# Fitting an antibody to a bacterial GIY-YIG domain

The site on this bacterial GIY-YIG domain-containing protein posed a mixed chemical problem. Oily side chains lay beside lysines and exposed backbone, so an antibody Fv had to cover nonpolar surface while supplying partners for the polar groups it shielded from water. All structures and binding effects described here were model predictions, and experiments might show otherwise.

Target sequence: MYFTYILYSLINNQYYIGCTNNLNDRIKRHNSGKVRSTKSYKPWKLVYKEAYNTLSEARKRESQIKSWHKRATIEKLINGLIV

Starting antibody: VH: EVQLLESGGGLVQPGGSLRLSCAASGFTFSNYAMSWVRQAPGKGLEWVSTIINSGGNSYDAESVKGRFTISRDNSKNTLYLQMNSLRAEDTAVYYCAKDLGPVEDAGFEDVLDPWGQGTLVTVSS VL: QSALTQPRSVSGSPGQSVTISCTGTRSRNVGNVSVSWYQQHPGKAPKVIIYDFSKRPSGVPDRFSGSKSGNTASLTISGLQAEDEADYYCSASEVKALLFGGGTKVTVL

Co-folded model of the target and the binder:
Amino acid sequence: MYFTYILYSLINNQYYIGCTNNLNDRIKRHNSGKVRSTKSYKPWKLVYKEAYNTLSEARKRESQIKSWHKRATIEKLINGLIV
Amino acid sequence: EVQLLESGGGLVQPGGSLRLSCAASGFTFSNYAMSWVRQAPGKGLEWVSTIINSGGNSYDAESVKGRFTISRDNSKNTLYLQMNSLRAEDTAVYYCAKDLGPVEDAGFEDVLDPWGQGTLVTVSS
Amino acid sequence: QSALTQPRSVSGSPGQSVTISCTGTRSRNVGNVSVSWYQQHPGKAPKVIIYDFSKRPSGVPDRFSGSKSGNTASLTISGLQAEDEADYYCSASEVKALLFGGGTKVTVL
Repeated sequence: MYFTYILYSLINNQYYIGCTNNLNDRIKRHNSGKVRSTKSYKPWKLVYKEAYNTLSEARKRESQIKSWHKRATIEKLINGLIV
Repeated sequence: EVQLLESGGGLVQPGGSLRLSCAASGFTFSNYAMSWVRQAPGKGLEWVSTIINSGGNSYDAESVKGRFTISRDNSKNTLYLQMNSLRAEDTAVYYCAKDLGPVEDAGFEDVLDPWGQGTLVTVSS
Repeated sequence: QSALTQPRSVSGSPGQSVTISCTGTRSRNVGNVSVSWYQQHPGKAPKVIIYDFSKRPSGVPDRFSGSKSGNTASLTISGLQAEDEADYYCSASEVKALLFGGGTKVTVL
């Protein structure tokens, strides 16, 4: 099982989008400072997840969400207003 | 044994102020986010406010935003709720709760465990 | 004005199973957020019994189980016992908030 996920920084209110085959381990790595791009703004809260059968599907969704480049669109997704 | 002990509740008139305290023991207080949740008599649970482990940021329910301020003193293992401009609808038992969600080593989820036994705030003229 | 809808009450006889639903709104789909369940006996503080839809904290009996389907999370109490009579609340984690359902009273007949 693979996940596309969104984290929210509890320090600076930024979103981070990623994918993984082990969601709990990955979030632990973000919050222990083991991920270069997120360590400066820990702690992070998981605010959205989607499950996929393959890594390819999860990465495609991750890229799609990243391509929006808009906080408001990410927030609509999180709130269930868009797909 | 984790213990959370609320205090500072009482009877207050509308427009008044109270400061609630929650004394924490049995865990490393500075590692965890903390929340206040209230329950009006005979009603359900309503989340009030959450503060992150460092105290550097917090989030308030819309119903209390601008009137209530959550804070913490990690050197005293104490969580606070400053309540201003109190209204009759703020009458409730106020619980403090430890967020089991992650410190630096785990995923962050809003799971509240344990809760204190609560302190009653009555806003009445 | 809870964003999470629960039935007001459910009842069952000892040994039976009861299921409590927690349904999000059209604008709040619970299937993509963390959902937890809390038990509250009269005069007592709530206690978490299920988190992240189906996980049980240490010390919670396995007759408590949780699941999700679409916009609905469910708590099932199998082998119903007298001490299970309590109020039950679901909660959903949000970006800047924690939401509670309106609560469900479980009565053991």

Residues are numbered sequentially along each chain. At the start, heavy Ile52, Asn57 and Tyr59 gathered around target Leu10, heavy Asp110 formed a salt bridge with target Lys45, and the light loops followed the target strand from Lys45 to Lys49. Each variant was compared with the parent sequence, meaning the best design up to that point.

## Variant 1

Heavy Glu104 to Asn and Asp110 to Gln, with light Arg28 to Glu and Val95 to Arg, were predicted to be strongly unfavorable for binding. The antibody could not be placed reliably, so any explanation was an inference. Gln110 lacked the charge that had paired with target Lys45, and Arg95 brought charge to a position that had nestled against target Tyr8, Val47 and Ile78.

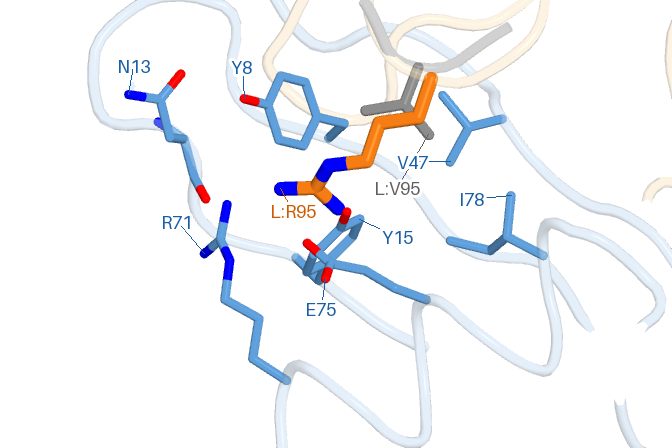
Light Val95 to Arg, overlaid on the earlier pose, with the old side chain gray, the new one orange and target residues including Tyr8, Val47 and Ile78 blue. Each close-up shows one of several predicted models, with close polar atoms joined by dashes; only those that persist from model to model count as bonds in the text.

## Variant 2

The variant with heavy Asn53 to Tyr and Gly107 to Ser, plus light Arg28 to Phe and Val33 to Ala, was modelled as a severely compromised binder. No dependable complex emerged. Phe28 could not reproduce arginine's hydrogen bond to target Asn79, but the other positions had only grazed the target, leaving so large a loss unexplained.

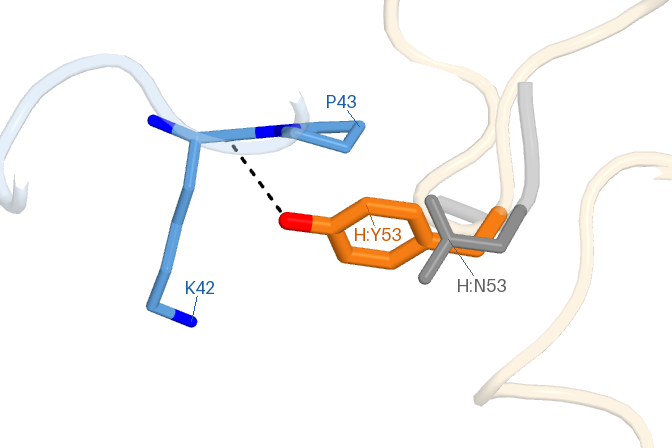
Heavy Asn53 to Tyr near target Lys42 and Pro43.

## Variant 3

Heavy Phe108 to Val, with light Arg26 to Ser, Arg28 to Asn and Asn32 to Asp, gave a binder predicted to be far looser than the parent sequence. Its placement was uncertain. Asn32 had lain against target Tyr48 and hydrogen-bonded to the Lys49 backbone. Adding an acid there while removing two arginines made the loop much more negative, which may have contributed.

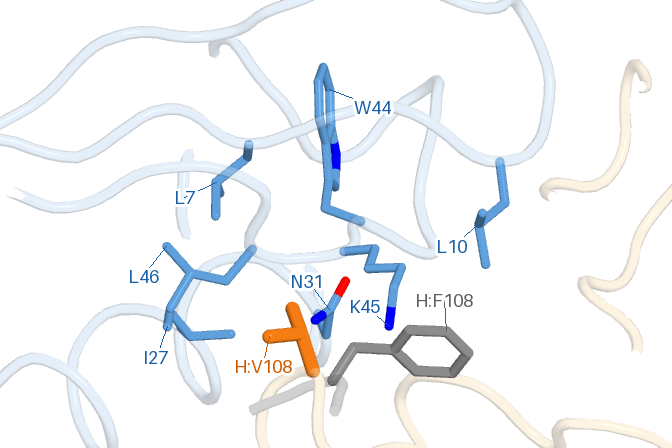
Heavy Phe108 to Val near target Ile27, Trp44, Lys45 and Leu46.

## Variant 4

The sequence containing heavy Asn57 to Met and Glu109 to Gln, plus light Arg28 to Ser and Asn32 to Trp, bound more tightly in the prediction. Met57 traded a hydrogen bond to the target Leu10 backbone for nonpolar contact with Leu10 and Ile11. Ser28 lost the bond to target Asn79, and neither Gln109 nor Trp32 held a steady contact.

The antibody shifted, however, and light Val33 settled against target Leu46, Val47 and Tyr48. The benefit may have come from this reseating. All four edits entered the parent sequence.

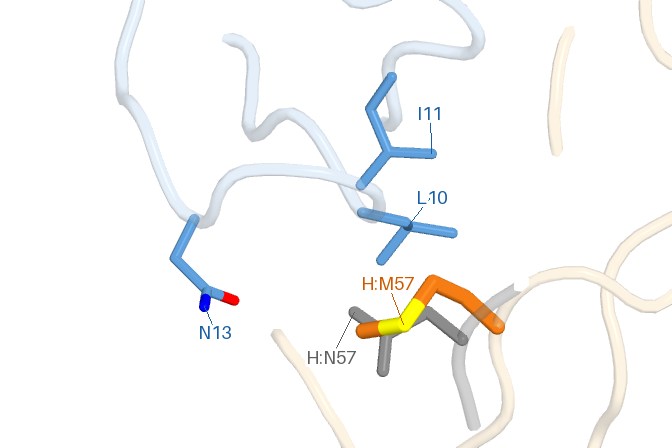
Heavy Asn57 to Met beside target Leu10, Ile11 and Asn13.

## Variant 5

Light Val95 to Ile and Lys96 to Arg were computed to be roughly neutral for binding. The longer Ile95 kept valine's contacts and also reached target Tyr15 and Ile78. Arg96 retained the hydrogen bond to target Tyr8 but lost the one to Asn13. Gains and losses perhaps cancelled, and the parent sequence was kept.

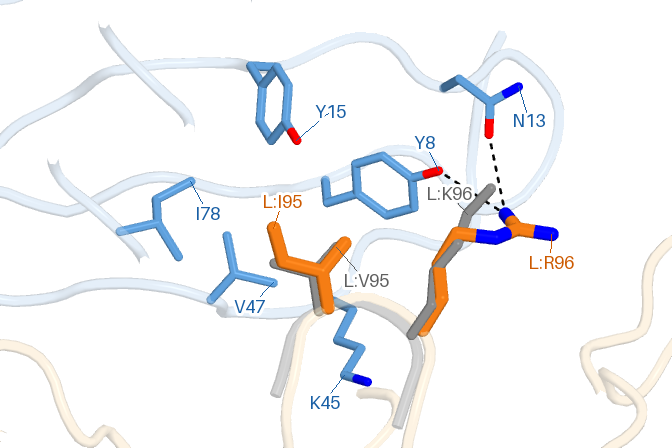
Light Val95 to Ile and Lys96 to Arg near target Tyr8, Asn13, Tyr15 and Ile78.

## Variant 6

Heavy Tyr59 to Arg and Asp105 to His, with light Ser28 to Thr and Val30 to Leu, produced a badly weakened binder in the model. No binding arrangement was trustworthy. Tyr59 had covered target Leu10, a job probably ill suited to flexible, charged arginine, while Leu30 may have disturbed valine's fit against target Tyr48 and Glu50.

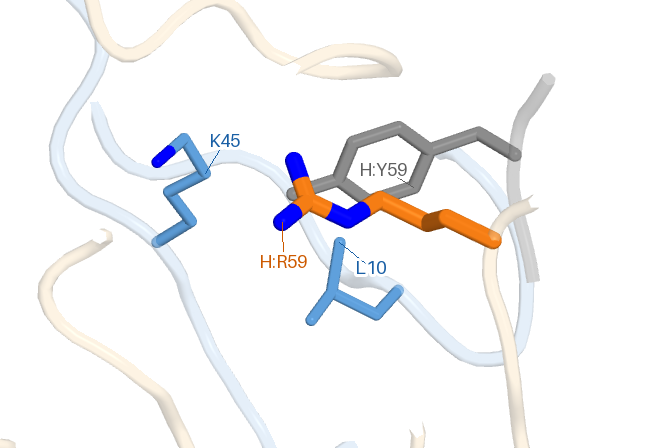
Heavy Tyr59 to Arg near target Leu10 and Lys45.

## Variant 7

With heavy Glu104 to Gln and Asp110 to His, plus light Val30 to Thr and Lys55 to Leu, predicted binding was much looser. The complex was poorly defined. The heavy edits removed the acids that had paired with target Lys42 and Lys45, a plausible cost, and Thr30 put a hydroxyl where valine had met target Tyr48.

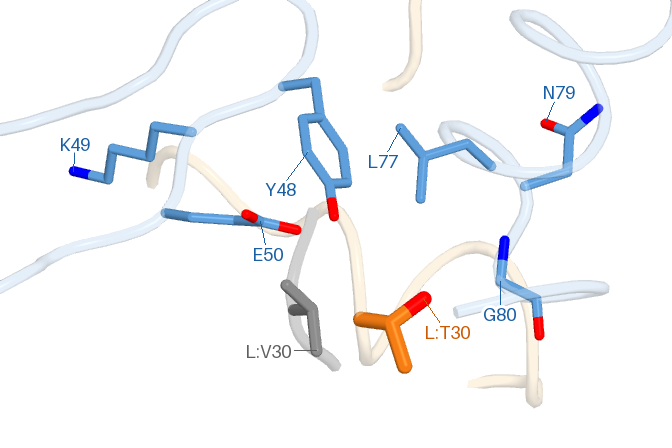
Light Val30 to Thr, overlaid on the earlier pose, near target Tyr48 and Glu50.

## Variant 8

The sequence containing heavy Asp105 to Gly and Asp110 to Val, plus light Arg26 to Glu and Gly31 to Thr, was expected to bind far more loosely. It found no convincing position. Val110 could not pair with target Lys45, and Glu26 could not donate arginine's hydrogen bond to the target Asn79 backbone. Either loss could have mattered.

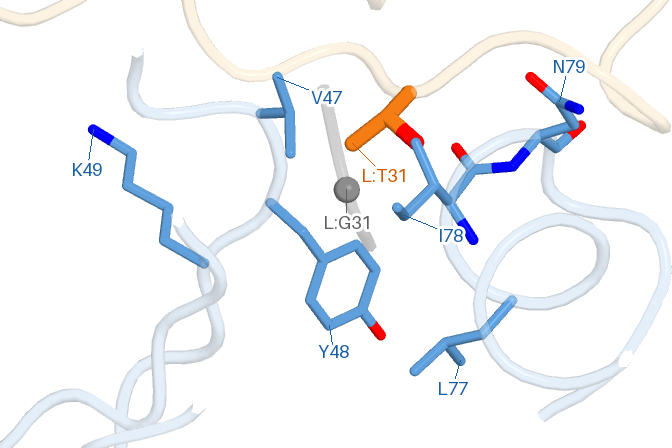
Light Gly31 to Thr, overlaid on the earlier pose, near target Val47, Tyr48 and Ile78.

## Variant 9

Light Val30 to Leu, Gly31 to Asp, Val33 to Ile and Ser93 to Tyr were highly unfavorable for predicted binding. No reliable structure resulted. Every edit added bulk near the target strand, where Val33 had fitted against Leu46 through Tyr48 and Ser93 had hydrogen-bonded to Lys45. Crowding was a reasonable suspicion.

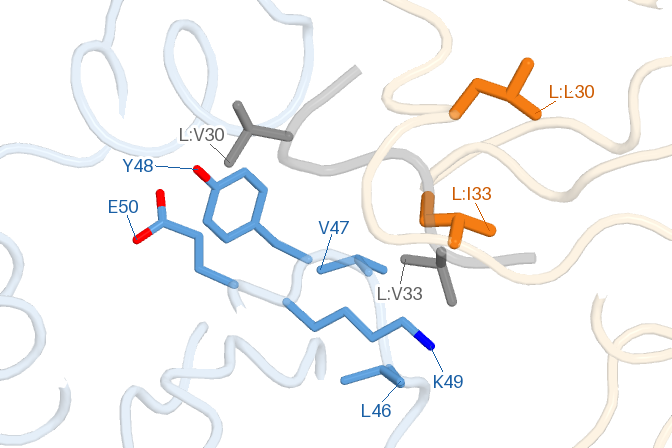
Light Val33 to Ile and Val30 to Leu, overlaid on the earlier pose, along target Leu46 through Glu50.

## Variant 10

The variant with heavy Gly107 to His and light Gly31 to Asn, Ser93 to Arg and Lys96 to Ala was modelled as a greatly impaired binder. Its docking remained unresolved. Ala96 could not make lysine's hydrogen bonds to target Tyr8 and Asn13, and Arg93 placed positive charge near target Lys45. Replacing the glycines may also have strained the loops.

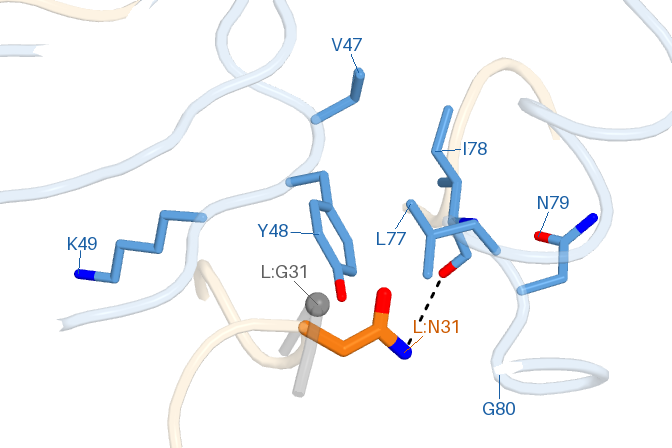
Light Gly31 to Asn near target Val47, Tyr48 and Ile78.

## Variant 11

Heavy Met57 to Asn and light Ser28 to Arg gave a binder predicted to be tighter than the parent sequence. Both restored starting residues. Asn57 regained its hydrogen bond to the target Leu10 backbone, while Arg28 only brushed target Asn79, so the contacts pointed tentatively to Asn57.

This became the parent sequence. It differed from the start only by heavy Gln109 and light Trp32, suggesting that one or both had driven the gain in variant 4.

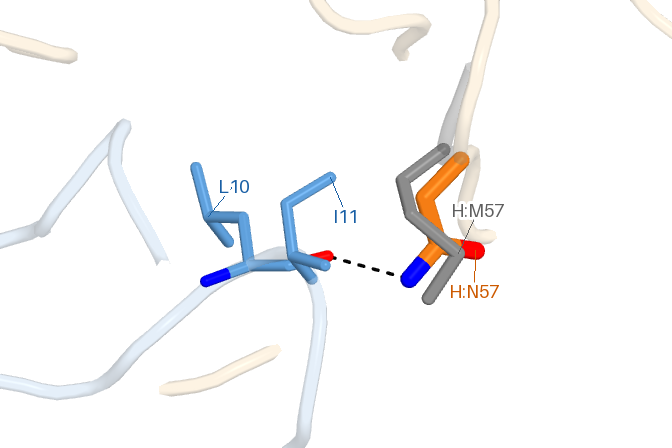
Heavy Met57 to Asn beside target Leu10 and Ile11.

## Variant 12

The sequence containing heavy Pro102 to Phe and Phe108 to Gly, plus light Val95 to Ile and Lys96 to Arg, bound more tightly in the model. Where proline had made no steady contact, Phe102 lay against target Leu10, Pro43, Trp44 and Lys45. It took over surface that Phe108 had covered, while Gly108 made a backbone-to-backbone hydrogen bond with target Leu46.

Ile95 reached target Ile78. Arg96 hydrogen-bonded to target Tyr8 and formed a salt bridge with Glu75, despite the like charge of nearby target Arg71. Heavy Asn57 and Tyr59 also gained hydrogen bonds to target Asn13. Since the light pair had been about neutral in variant 5, the gain probably depended on the heavy edits, alone or together with that pair. All four were carried forward.

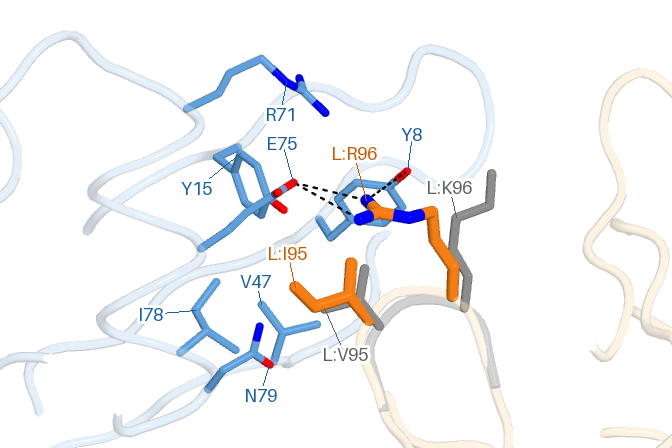
Light Val95 to Ile and Lys96 to Arg near target Tyr8, Arg71, Glu75 and Ile78.

## Variant 13

Heavy Ile52 to Trp and light Lys55 to Asp were predicted to be very unfavorable for binding. Trp52 met target Pro43 in place of Leu10 and Ile11, heavy Asn57 lost its bond to target Asn13, and heavy Tyr59 lost its bond to the Leu10 backbone. A new salt bridge from light Asp52 to target Lys49 did not compensate. Position 55 had hardly engaged the target, making the bulky tryptophan the likelier cause.

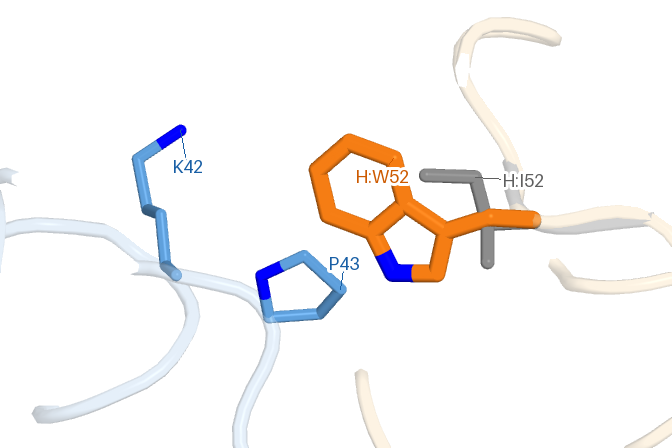
Heavy Ile52 to Trp near target Lys42 and Pro43, with the old binder overlaid on the new pose.

## Variant 14

Heavy Ile52 to Val, Phe102 to Pro and Gly108 to Phe, with light Arg96 to Lys, yielded a compromised binder in the prediction. Val52 kept target Leu10 but missed Ile11. Neither Pro102 nor Phe108 engaged the target steadily, and Lys96 made no salt bridge to target Glu75. This supported the variant 12 edits as a group without separating them.

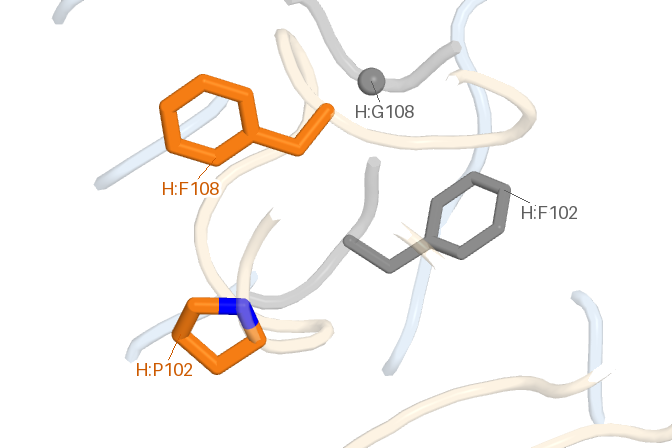
Heavy Phe102 to Pro and Gly108 to Phe, with the old binder overlaid on the new pose and no target residue close enough to draw.

## Variant 15

Heavy Ile52 to Tyr and Asn53 to Trp, with light Ser93 to Glu and Arg96 to Tyr, made predicted binding far looser than in the parent sequence. The model settled on no credible complex. Another large ring at position 52 may have disrupted the fit around target Leu10, and uncharged Tyr96 could not form a salt bridge with target Glu75.

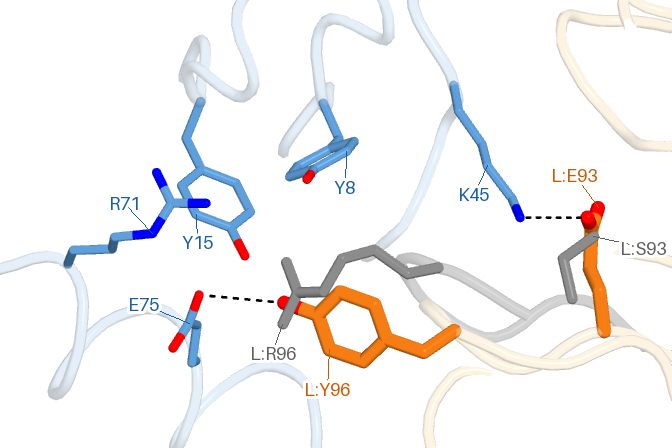
Light Arg96 to Tyr and Ser93 to Glu near target Tyr8, Lys45, Arg71 and Glu75.

## Variant 16

The sequence containing heavy Asn53 to Gln, Asn57 to Tyr and Phe102 to His, plus light Arg96 to Ile, was computed to bind much more loosely. The antibody shifted, and the more polar His102 left phenylalanine's patch for target Leu46. Tyr57 and Ile96 still touched target Leu10 and Tyr8, respectively, but lost their polar interactions. Nonpolar contact apparently could not replace that network.

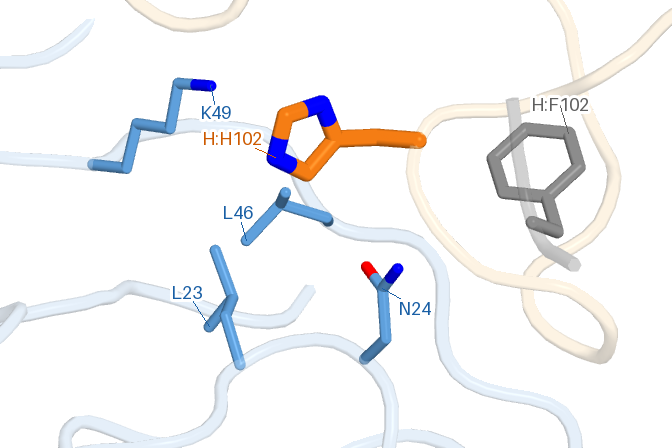
Heavy Phe102 to His near target Leu23, Asn24 and Leu46, with the old binder overlaid on the new pose.

## Variant 17

Heavy Ser54 to Asp, Tyr59 to Trp and Asp110 to Met, with light Ser93 to Thr, were strongly unfavorable for modelled binding. No placement was dependable. Trp59 lacked the hydroxyl of a tyrosine that had hydrogen-bonded to target Asn13 and the Leu10 backbone. Met110 removed the partner of target Lys45, another plausible cost.

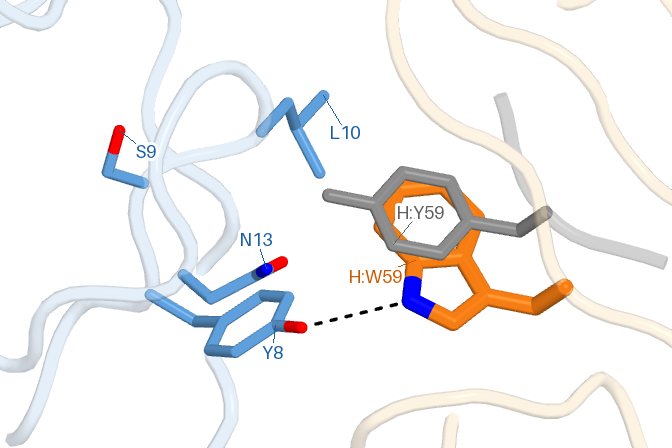
Heavy Tyr59 to Trp near target Tyr8, Leu10 and Asn13.

## Variant 18

The variant with heavy Tyr59 to Asp, Phe102 to Ala and Gly108 to Glu, plus light Val33 to Phe, was predicted to be a much poorer binder. All three heavy positions lost steady contact as the antibody moved. Phe33 met target Ile78 instead of the strand, and light Arg96 lost its salt bridge to target Glu75. Stripping the rings from around target Leu10 probably contributed.

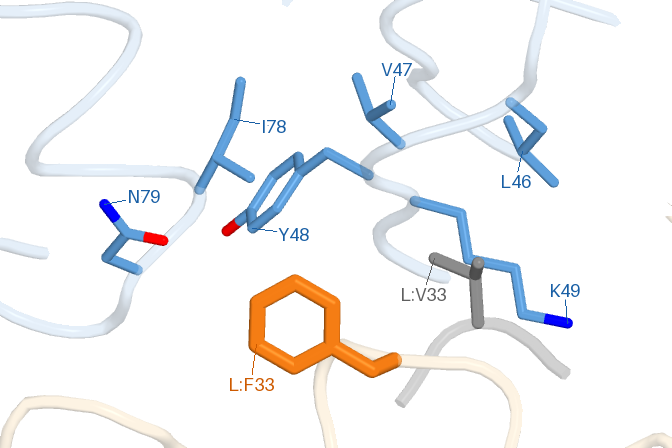
Light Val33 to Phe near target Leu46 through Lys49 and Ile78.

## What the predictions favored at this site

Variant 12 was the best design overall. Its predicted binding was far better than the start's, with moderate confidence in the interface. It carried heavy Pro102 to Phe, Phe108 to Gly and Glu109 to Gln, and light Asn32 to Trp, Val95 to Ile and Lys96 to Arg.

Final antibody: VH: EVQLLESGGGLVQPGGSLRLSCAASGFTFSNYAMSWVRQAPGKGLEWVSTIINSGGNSYDAESVKGRFTISRDNSKNTLYLQMNSLRAEDTAVYYCAKDLGFVEDAGGQDVLDPWGQGTLVTVSS VL: QSALTQPRSVSGSPGQSVTISCTGTRSRNVGWVSVSWYQQHPGKAPKVIIYDFSKRPSGVPDRFSGSKSGNTASLTISGLQAEDEADYYCSASEIRALLFGGGTKVTVL

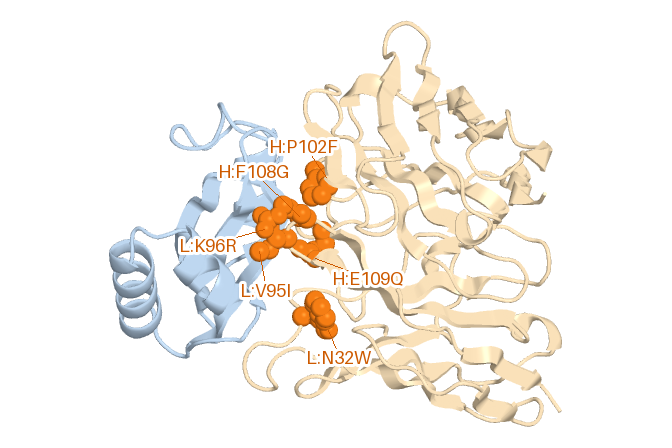
The final complex, with the target pale blue, the antibody pale orange and side chains that differ from the start as orange spheres.

Around target Leu10, the predictions favored a compact aliphatic side chain at heavy 52, phenylalanine at heavy 102, and hydrogen bonding from heavy Asn57 and Tyr59. Along the target strand, they favored backbone recognition: heavy Gly108 and Gln109 bonded to Leu46, light Glu94, Ile95 and Ala97 to Lys45, and light Val33 to Lys49. Branched nonpolar side chains suited light 33 and 95, while heavy Asp110 and light Arg96 supplied opposite charges for target Lys45 and Glu75.

Because edits came in groups, the warnings were inferences too. The predictions argued against large rings at heavy 52, replacing heavy Tyr59 or Phe102, removing the acid at heavy 110, losing the positive charge at light 96, and adding bulk at light 30, 31, 33 or 93.